Target, a DNA-binding protein from Burkholderiaceae: MAASMFHTAATQERRHISTDEFADRMLVLRQTVLKTHSRTGQYAGVRPVRLPNRRLAWPVDEIEKLFSASGNHSTTEA

Starting antibody Fv: VH: QVQLKQSDAELVKPGASVKISCKASGYSLTEAENHWVKQKPEQGLDWIGYILLEDGTTKYNEKFKDKVTLTADKSSSTASMHLNSLTSEDSAVYFCKRNEVLFDYWGQGTTLTVSS VL: DILMTQSHKFMSTSVGDRVSITCKASQDISTGLAWYQQKPGRSPKVLIYSTSYRYTGVPDRFTGSGSGTDFTLTISNVQSEDLTDYFCQQRGNDPFTFGVGTKLELK

Here is the predicted structure of the unmutated complex.
């Protein structure tokens, strides 16, 4: 979960993250994520948004759903 | 629950080649990453490389590229590491590890002894 | 290659204490750091990945923090089973290098 559901600037979670951060949180490498995304438009059921600079942005709220199913937990929310 | 079983310990002569296998049982994704790690006694861990089960894509640590060849058999969920031209410096425990979405699995390790 | 430095090869502690094990990267790896525990004769087990995410089944007394080049594994309320080896690994840039390890011992 986002560690804070309170509406302050200091506790607000980012809505999207980079492919590097997403792969890290999924315990896989960047190339593994990109290869599957290239074929299917998604990874682990999560669909990114394509930014104008051709980079991908991955929605954090969809990632939180996967954490709930796996039992993995953030020790500190940034 | 995925379990990784590695092939048995090997005692081999210098100059020989050896193949270490790593087979997954249980439910595993075809997009799994199969990594290999070397550990010498009383020493740290060296990342060797990985292979993707789905299409056989490999990446090697430059340190090992002339020593190691990685292969995979998708139908049997088995990754293998071939080590060539063995020397005493290759004596170590070799681990396979498999990364899947949110999971990290390790094999039990395979001890390789190269006797001079 | 990115050098991962664990400044203490050995650390002494007592059951019930709080201990922090540090890991420093020779260049910025963002949050791409994992911590592993390894008991004698066993394979490593991941404890923390992506700097601060606890792997399933890992007790909540294990926490990770840091970013960039400086990272910390903190064990609160140390238990006897925690007196073993800890390795960090960076996963940001291949080759994905490990620290040399820190052995946590009984004081």
């Amino acid at each position: 979960m986002a560690a804070s559901m309170f509406h302050t600037a200091a506790t607000q979670e980012r809505r999207h993250i980079s492919t590097d951060e997403f792969a890290d949180r999924m315990l896989v490498l960047r190339q593994t994520v990109l290869k599957t995304h290239s074929r299917t438009g998604q990874y682990a059921g999560v669909r990114p948004v394509r930014l104008p600079n051709r980079r991908l942005a991955w929605p954090v709220d969809e990632i939180e759903k996967l954490f709930s199913a796996s039992g993995n937990h953030s020790t500190t929310e940034a | 629950q995925v379990q990784l079983k590695q092939s048995d310990a090997e005692l081999v002569k210098p100059g020989a080649s050896v193949k270490i296998s790593c087979k997954a049982s249980g439910y595993s994704l075809t997009e799994a990453e199969n990594h290999w790690v070397k550990q010498k006694p009383e020493q740290g861990l060296d990342w060797i490389g990985y292979i993707l089960l789905e299409d056989g894509t490999t990446k090697y640590n430059e340190k090992f590229k002339d020593k190691v060849t990685l292969t995979a058999d998708k139908s049997s969920s088995t990754a293998s590491m071939h080590l060539n031209s063995l020397t005493s410096e290759d004596s170590a425990v070799y681990f396979c590890k498999r990364n899947e979405v949110l999971f990290d699995y390790w094999g039990q390790g395979t001890t390789l002894t190269v006797s001079s | 290659d990115i050098l991962m430095t664990q400044s203490h090869k050995f650390m002494s502690t007592s059951v019930g204490d709080r201990v922090s094990i540090t890991c420093k990267a020779s260049q910025d790896i963002s949050t791409g750091l994992a911590w592993y525990q390894q008991k004698p004769g066993r394979s490593p087990k991941v404890l923390i990945y992506s700097t601060s995410y606890r792997y399933t089944g890992v007790p909540d007394r294990f926490t990770g923090s840091g970013s960039g080049t400086d990272f910390t594994l903190t064990i609160s309320n140390v238990q006897s089973e925690d007196l073993t080896d800890y390795f960090c690994q960076q996963r940001g840039n291949d080759p994905f290098t490990f620290g040399v390890g820190t052995k946590l011992e009984l004081k």

The site centres on a target loop, Leu27 to Leu29, flanked by helical stretches bearing Asp20, Asp24, Arg25 and Met26 on one side and Thr32 and Lys35 on the other. Tyr43, Ala44, a helix carrying Ile63, Leu66 and Phe67, and the tail beyond Ser70 complete it. Antibody residues carry H: or L: for the heavy or light chain, target residues have no prefix, and numbering is sequential along each chain. Every structure and outcome here is computed, not measured.

The first candidate is H:L102W, in CDR-H3, where the leucine pairs its backbone with Met26 and rests against Met26, Leu66, Phe67 and Ser70. Predicted affinity is about the same, and the starting design stays. Tryptophan keeps those contacts and adds hydrogen bonds to Arg25 and His73, while L:Thr31 gains one to Asp24. The patch seems to have room for a large ring, though the extra contacts bring no clear benefit.

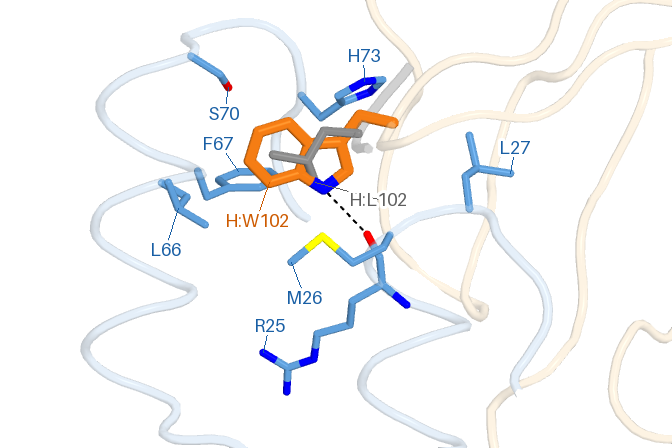
H:L102W beside Met26, Leu66 and Phe67, with the old side chain gray, the new one orange and target residues blue. Throughout, dashed lines are the polar contacts of just the one model drawn; some don't hold up in repeat predictions, and the text doesn't count them.

L:R91I replaces a CDR-L3 arginine that only grazes Leu27, Val28 and Leu29. Predicted affinity is lower. Isoleucine merely brushes Leu29. A long, polar side chain may suit the loop's exposed backbone better, but such faint contacts leave the cause uncertain.

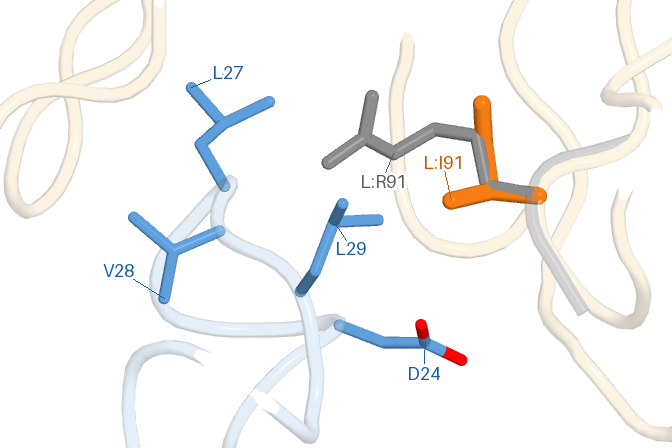
L:R91I near Asp24 and Leu27 to Leu29.

H:E33A + L:S52H + L:R91I combines that change with two others. H:Glu33 lies against Val28, Leu29 and Thr32, hydrogen bonding to Thr32 and the Leu29 backbone, and L:Ser52 bonds to Thr75 through the backbone. Predicted affinity is far lower, and the complex cannot be modelled reliably. Alanine cannot make the glutamate's side-chain bonds, a plausible cost, but the three effects cannot be separated.

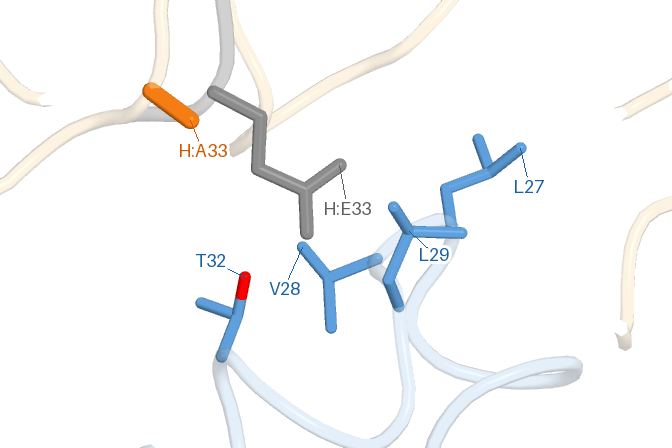
H:E33A, laid onto the earlier design's pose, near Val28, Leu29 and Thr32.

H:E33W changes only that CDR-H1 glutamate, with its bonds to Leu29 and Thr32. The result is a far lower predicted affinity. Tryptophan meets Gln31 and still bonds to Thr32, but gives up Val28 and Leu29, and H:Thr57 loses its bond to Lys35. The position probably needs a slim hydrogen-bond acceptor for the loop backbone, which neither tryptophan nor alanine supplies.

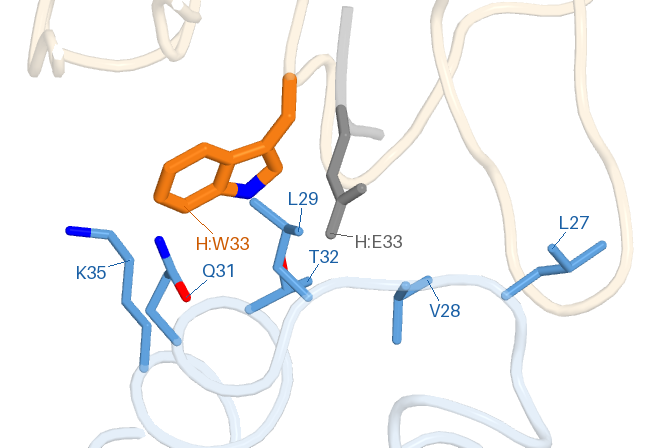
H:E33W among Leu29, Gln31, Thr32 and Lys35.

In H:E31A + H:E100Q + L:Y53W, the old residues respectively touch Thr36, skim Met26 to Val28, and hydrogen bond to Arg25 while lying against Arg25, Phe67 and Ser74. Predicted affinity comes out lower. Alanine and glutamine make only glancing contact, and tryptophan adds His73 but drops the hydrogen bond. Which change matters is unresolved.

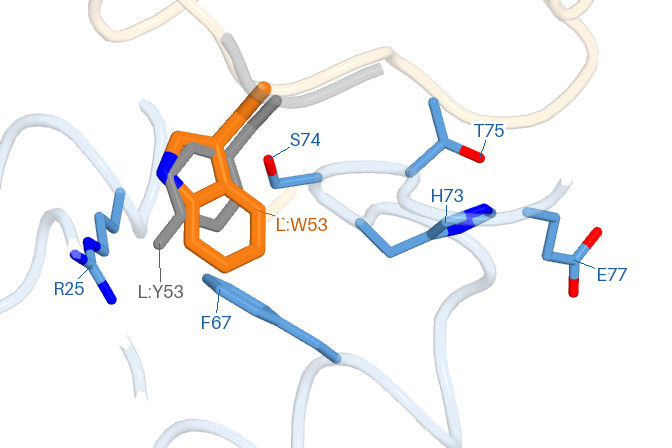
L:Y53W beside Arg25, Phe67, His73 and Ser74.

H:L102F returns to the leucine that sits against Met26, Leu66, Phe67 and Ser70. Predicted affinity is higher, and this becomes the best design so far. Phenylalanine keeps the same partners and backbone bonds, and L:Thr31 gains a bond to Asp24. That bond also appears with tryptophan, so the likelier explanation is fit: a plain phenyl ring may fill this hydrophobic patch better than either leucine or the bulkier indole.

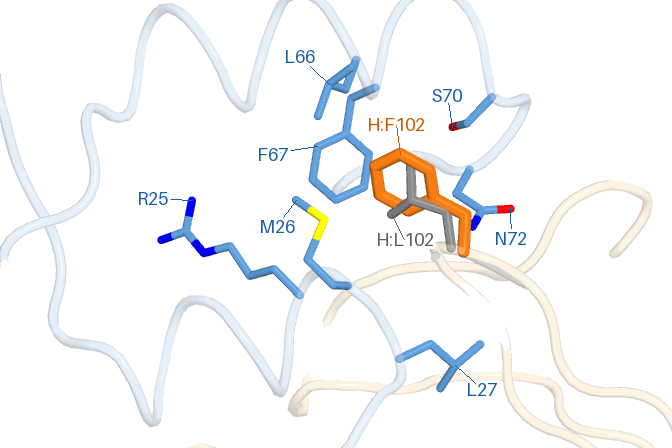
H:L102F against Met26, Leu66 and Phe67.

On that background comes H:E31D + H:V101P + L:G92R. H:Glu31 now only skims Thr32, Thr36, Arg39 and Tyr43, H:Val101 contacts Tyr43 and Ala44, and L:Gly92 has no lasting partner. Predicted affinity is higher again, and all three changes are carried forward in the new best design so far. Aspartate stays peripheral, proline settles against Met26 and Tyr43, and arginine forms salt bridges with Asp20 and Asp24. L:Arg91 gains a bond to the Leu27 backbone, while H:Phe102 loses its bond to Asn72. Charge pairing and a stiffer CDR-H3 could both help, but the credit belongs to the set.

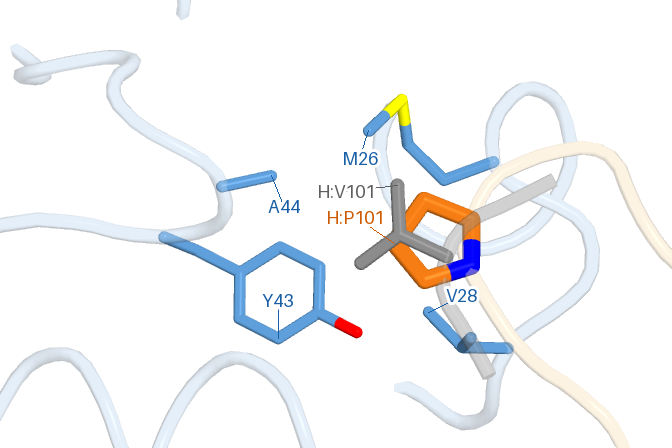
H:V101P near Met26, Tyr43 and Ala44.

H:D31G + H:F102I + L:Y55R alters the peripheral aspartate, the phenylalanine now seated among Met26, Ile63, Leu66 and Phe67, and a tyrosine resting on Leu27. This candidate has lower predicted affinity. Glycine makes a backbone bond to Tyr43, but isoleucine does not reach Ile63, and arginine leaves Leu27 and scarcely meets Asn72. Removing two aromatic rings from hydrophobic partners is a likely, though unisolated, cause.

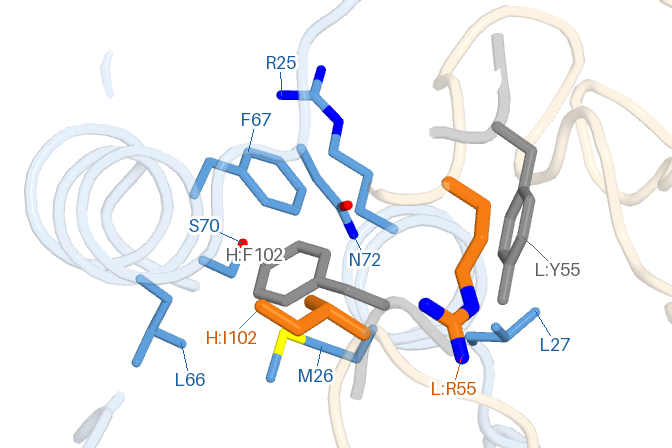
H:F102I and L:Y55R around Met26, Leu27, Phe67 and Asn72.

H:D104P replaces a CDR-H3 aspartate in slight contact with Leu27. Predicted affinity is far lower. Proline sits more closely on Leu27, and L:Arg91 gains a bond to the Val28 backbone, yet H:Asn99 loses its bond to the Leu27 backbone and H:Pro101 shifts from Met26 toward Ala44. Proline's constrained backbone probably distorts CDR-H3, costing more than the local contact gains.

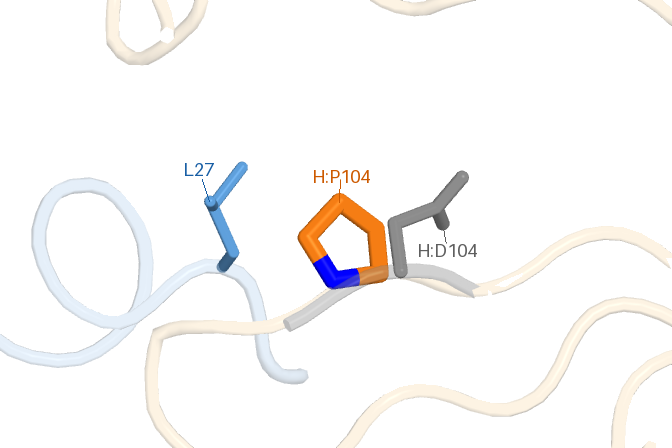
H:D104P next to Leu27.

L:R92D reverses the charge of the residue bridging Asp20 and Asp24. Predicted affinity is lower. The salt bridges vanish, the aspartate makes only a backbone bond with Arg30, and H:Phe102 slips off Ile63. This single change supports the inference that the acidic pair prefers a positive partner.

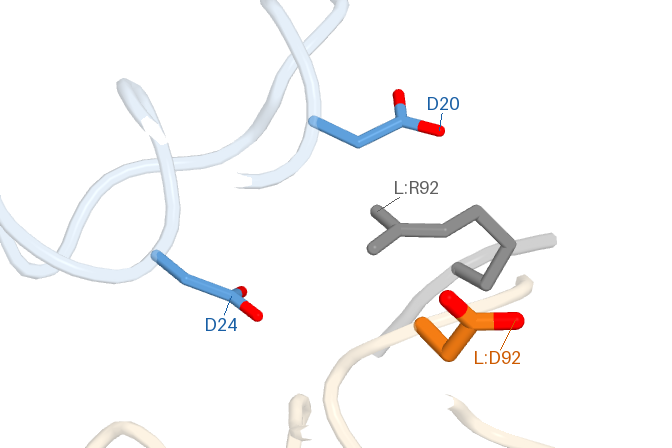
L:R92D with Asp20 and Asp24.

L:T31I + L:G32D + L:Y49Q changes two CDR-L1 residues that hydrogen bond to Asp24, the glycine through its backbone, and a framework tyrosine lying on Arg25 and Leu27. Far lower affinity is predicted, with no dependable binding arrangement. Losing a hydroxyl, placing an acid near Asp24 and removing a ring could each contribute.

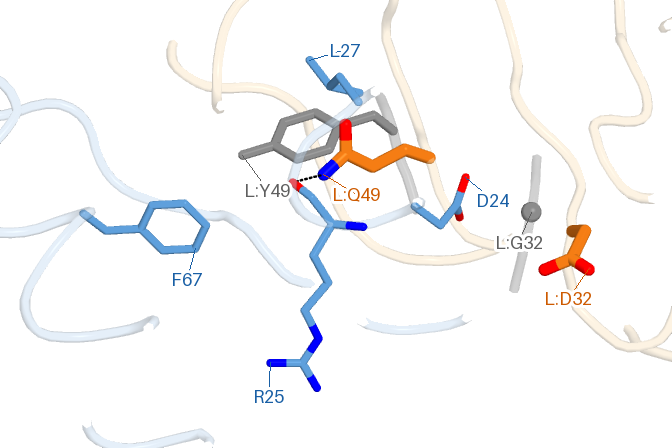
L:Y49Q and L:G32D near Asp24, Arg25 and Leu27.

H:D31L + L:Y49H + L:R91H replaces the peripheral aspartate, the same tyrosine on Arg25 and Leu27, and the arginine bonded to the Leu27 backbone. Here too predicted affinity is far lower. Leucine reaches Ala44 and both histidines bond to Asp24, but L:Thr31 and L:Gly32 lose their bonds to it, and position L:91 no longer holds Leu27. The new bonds apparently do not make up for the original network, although no single change can be blamed.

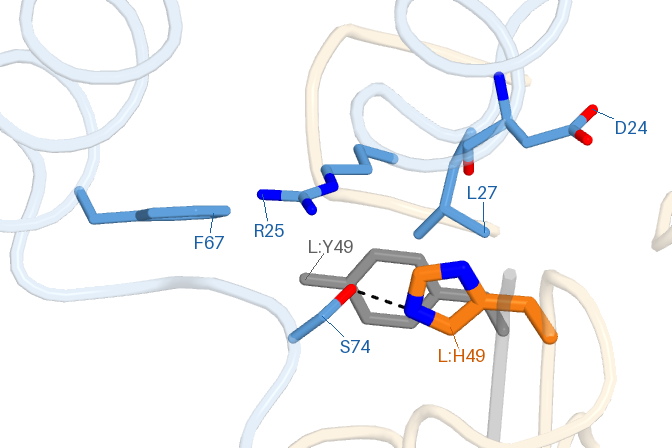
L:Y49H beside Asp24, Arg25 and Leu27.

H:E54G removes a CDR-H2 side chain that just brushes Arg39. Predicted affinity is essentially unchanged, and the glutamate is retained. Glycine has no regular contact with the target, suggesting that opposite charges this loosely associated contribute little.

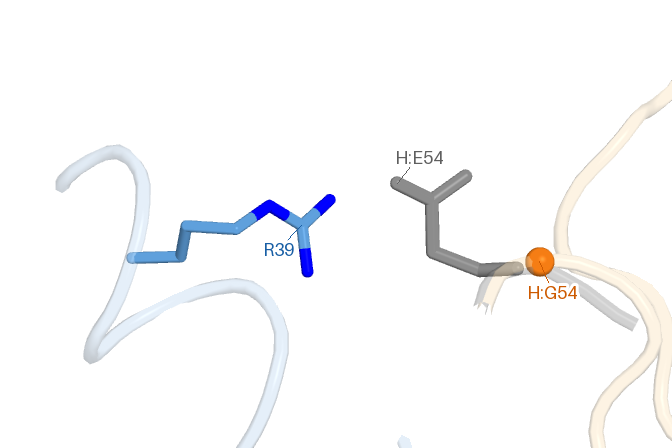
H:E54G near Arg39.

H:P101V + H:F102L + L:T31V restores the starting CDR-H3 and replaces the threonine bonded to Asp24. The outgoing proline touches Met26 and Tyr43, and the phenylalanine fills the patch that includes Ile63. Predicted affinity is lower. H:Val101 trades Met26 for Ala44, H:Leu102 misses Ile63, and L:Val31 meets Glu21, with both CDR-L1 bonds to Asp24 gone. Regained bonds to Asn72 and Thr75 do not seem to compensate. The result agrees with the earlier preference for phenylalanine without isolating it.

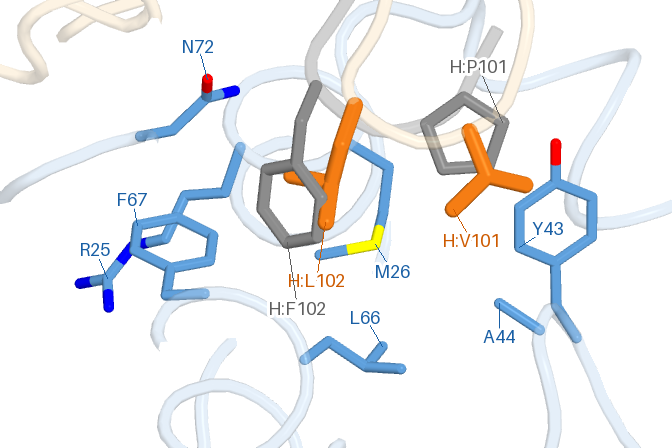
H:F102L and H:P101V among Met26, Tyr43, Leu66 and Phe67.

L:Y53K changes the CDR-L2 tyrosine that lies against Arg25 and hydrogen bonds to it. There is little difference in predicted affinity, and tyrosine stays. Lysine still lies along Arg25, despite losing the bond and bringing a like charge close. The position appears tolerant, perhaps because solvent screens the charges, which also makes this bond a doubtful explanation for the earlier result with L:Y53W.

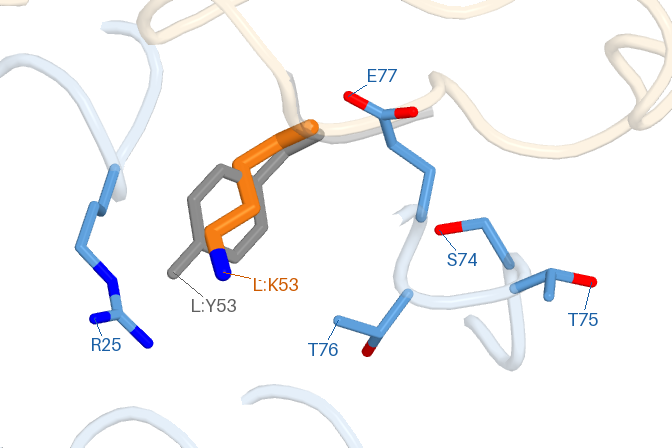
L:Y53K alongside Arg25.

L:Y49I changes, on its own, the tyrosine spanning Arg25 and Leu27. Predicted affinity is lower. Isoleucine keeps Leu27 but not Arg25, both CDR-L1 bonds to Asp24 disappear, and H:Phe102 loses Ile63. The large ring probably helps seat the neighbouring loops, consistent with the candidates carrying glutamine or histidine here.

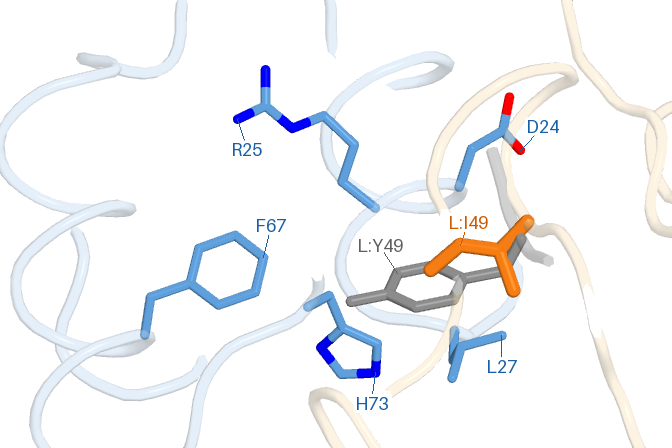
L:Y49I near Asp24, Arg25 and Leu27.

The best design overall carries H:E31D + H:V101P + H:L102F + L:G92R. Its interface is modelled with confidence, and its predicted affinity is far higher than that of the starting design.

Final sequence: VH: QVQLKQSDAELVKPGASVKISCKASGYSLTDAENHWVKQKPEQGLDWIGYILLEDGTTKYNEKFKDKVTLTADKSSSTASMHLNSLTSEDSAVYFCKRNEPFFDYWGQGTTLTVSS VL: DILMTQSHKFMSTSVGDRVSITCKASQDISTGLAWYQQKPGRSPKVLIYSTSYRYTGVPDRFTGSGSGTDFTLTISNVQSEDLTDYFCQQRRNDPFTFGVGTKLELK

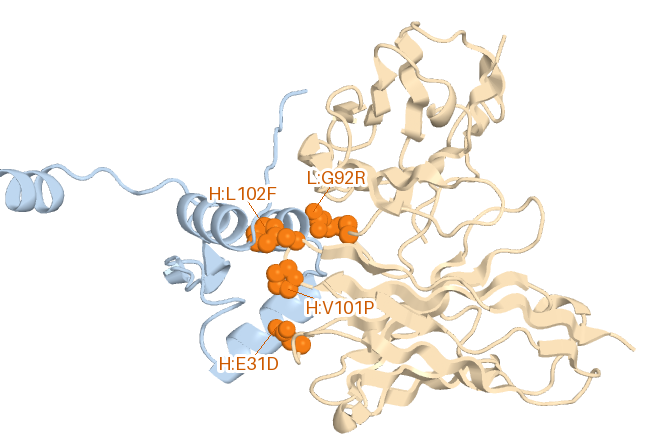
The final complex, with the target pale blue, the antibody pale orange and side chains that differ from the start as orange spheres.

The predictions favor a binder that grips the Leu27 to Leu29 loop by both backbone and side chains. H:Glu33, H:Asn99 and L:Arg91 supply polar partners for the backbone, while L:Tyr49 and L:Tyr55 cover Leu27, and H:His35, H:Tyr50 and L:Phe96 surround Leu29. The hydrophobic patch of Met26, Ile63, Leu66 and Phe67 favors phenylalanine at H:102, with proline at H:101 alongside in the best model. Asp20 and Asp24 favor a positive side chain at L:92, supported by hydrogen bonds from L:Thr31 and L:Gly32 to Asp24, and H:Asp55 pairs with Lys35. H:54 and L:53 tolerate the single changes tried. The predictions argue against tryptophan at H:33, proline at H:104, an acid at L:92, isoleucine at L:91 and smaller side chains at L:49, and against adding contacts at the expense of the bonds to the central loop and Asp24.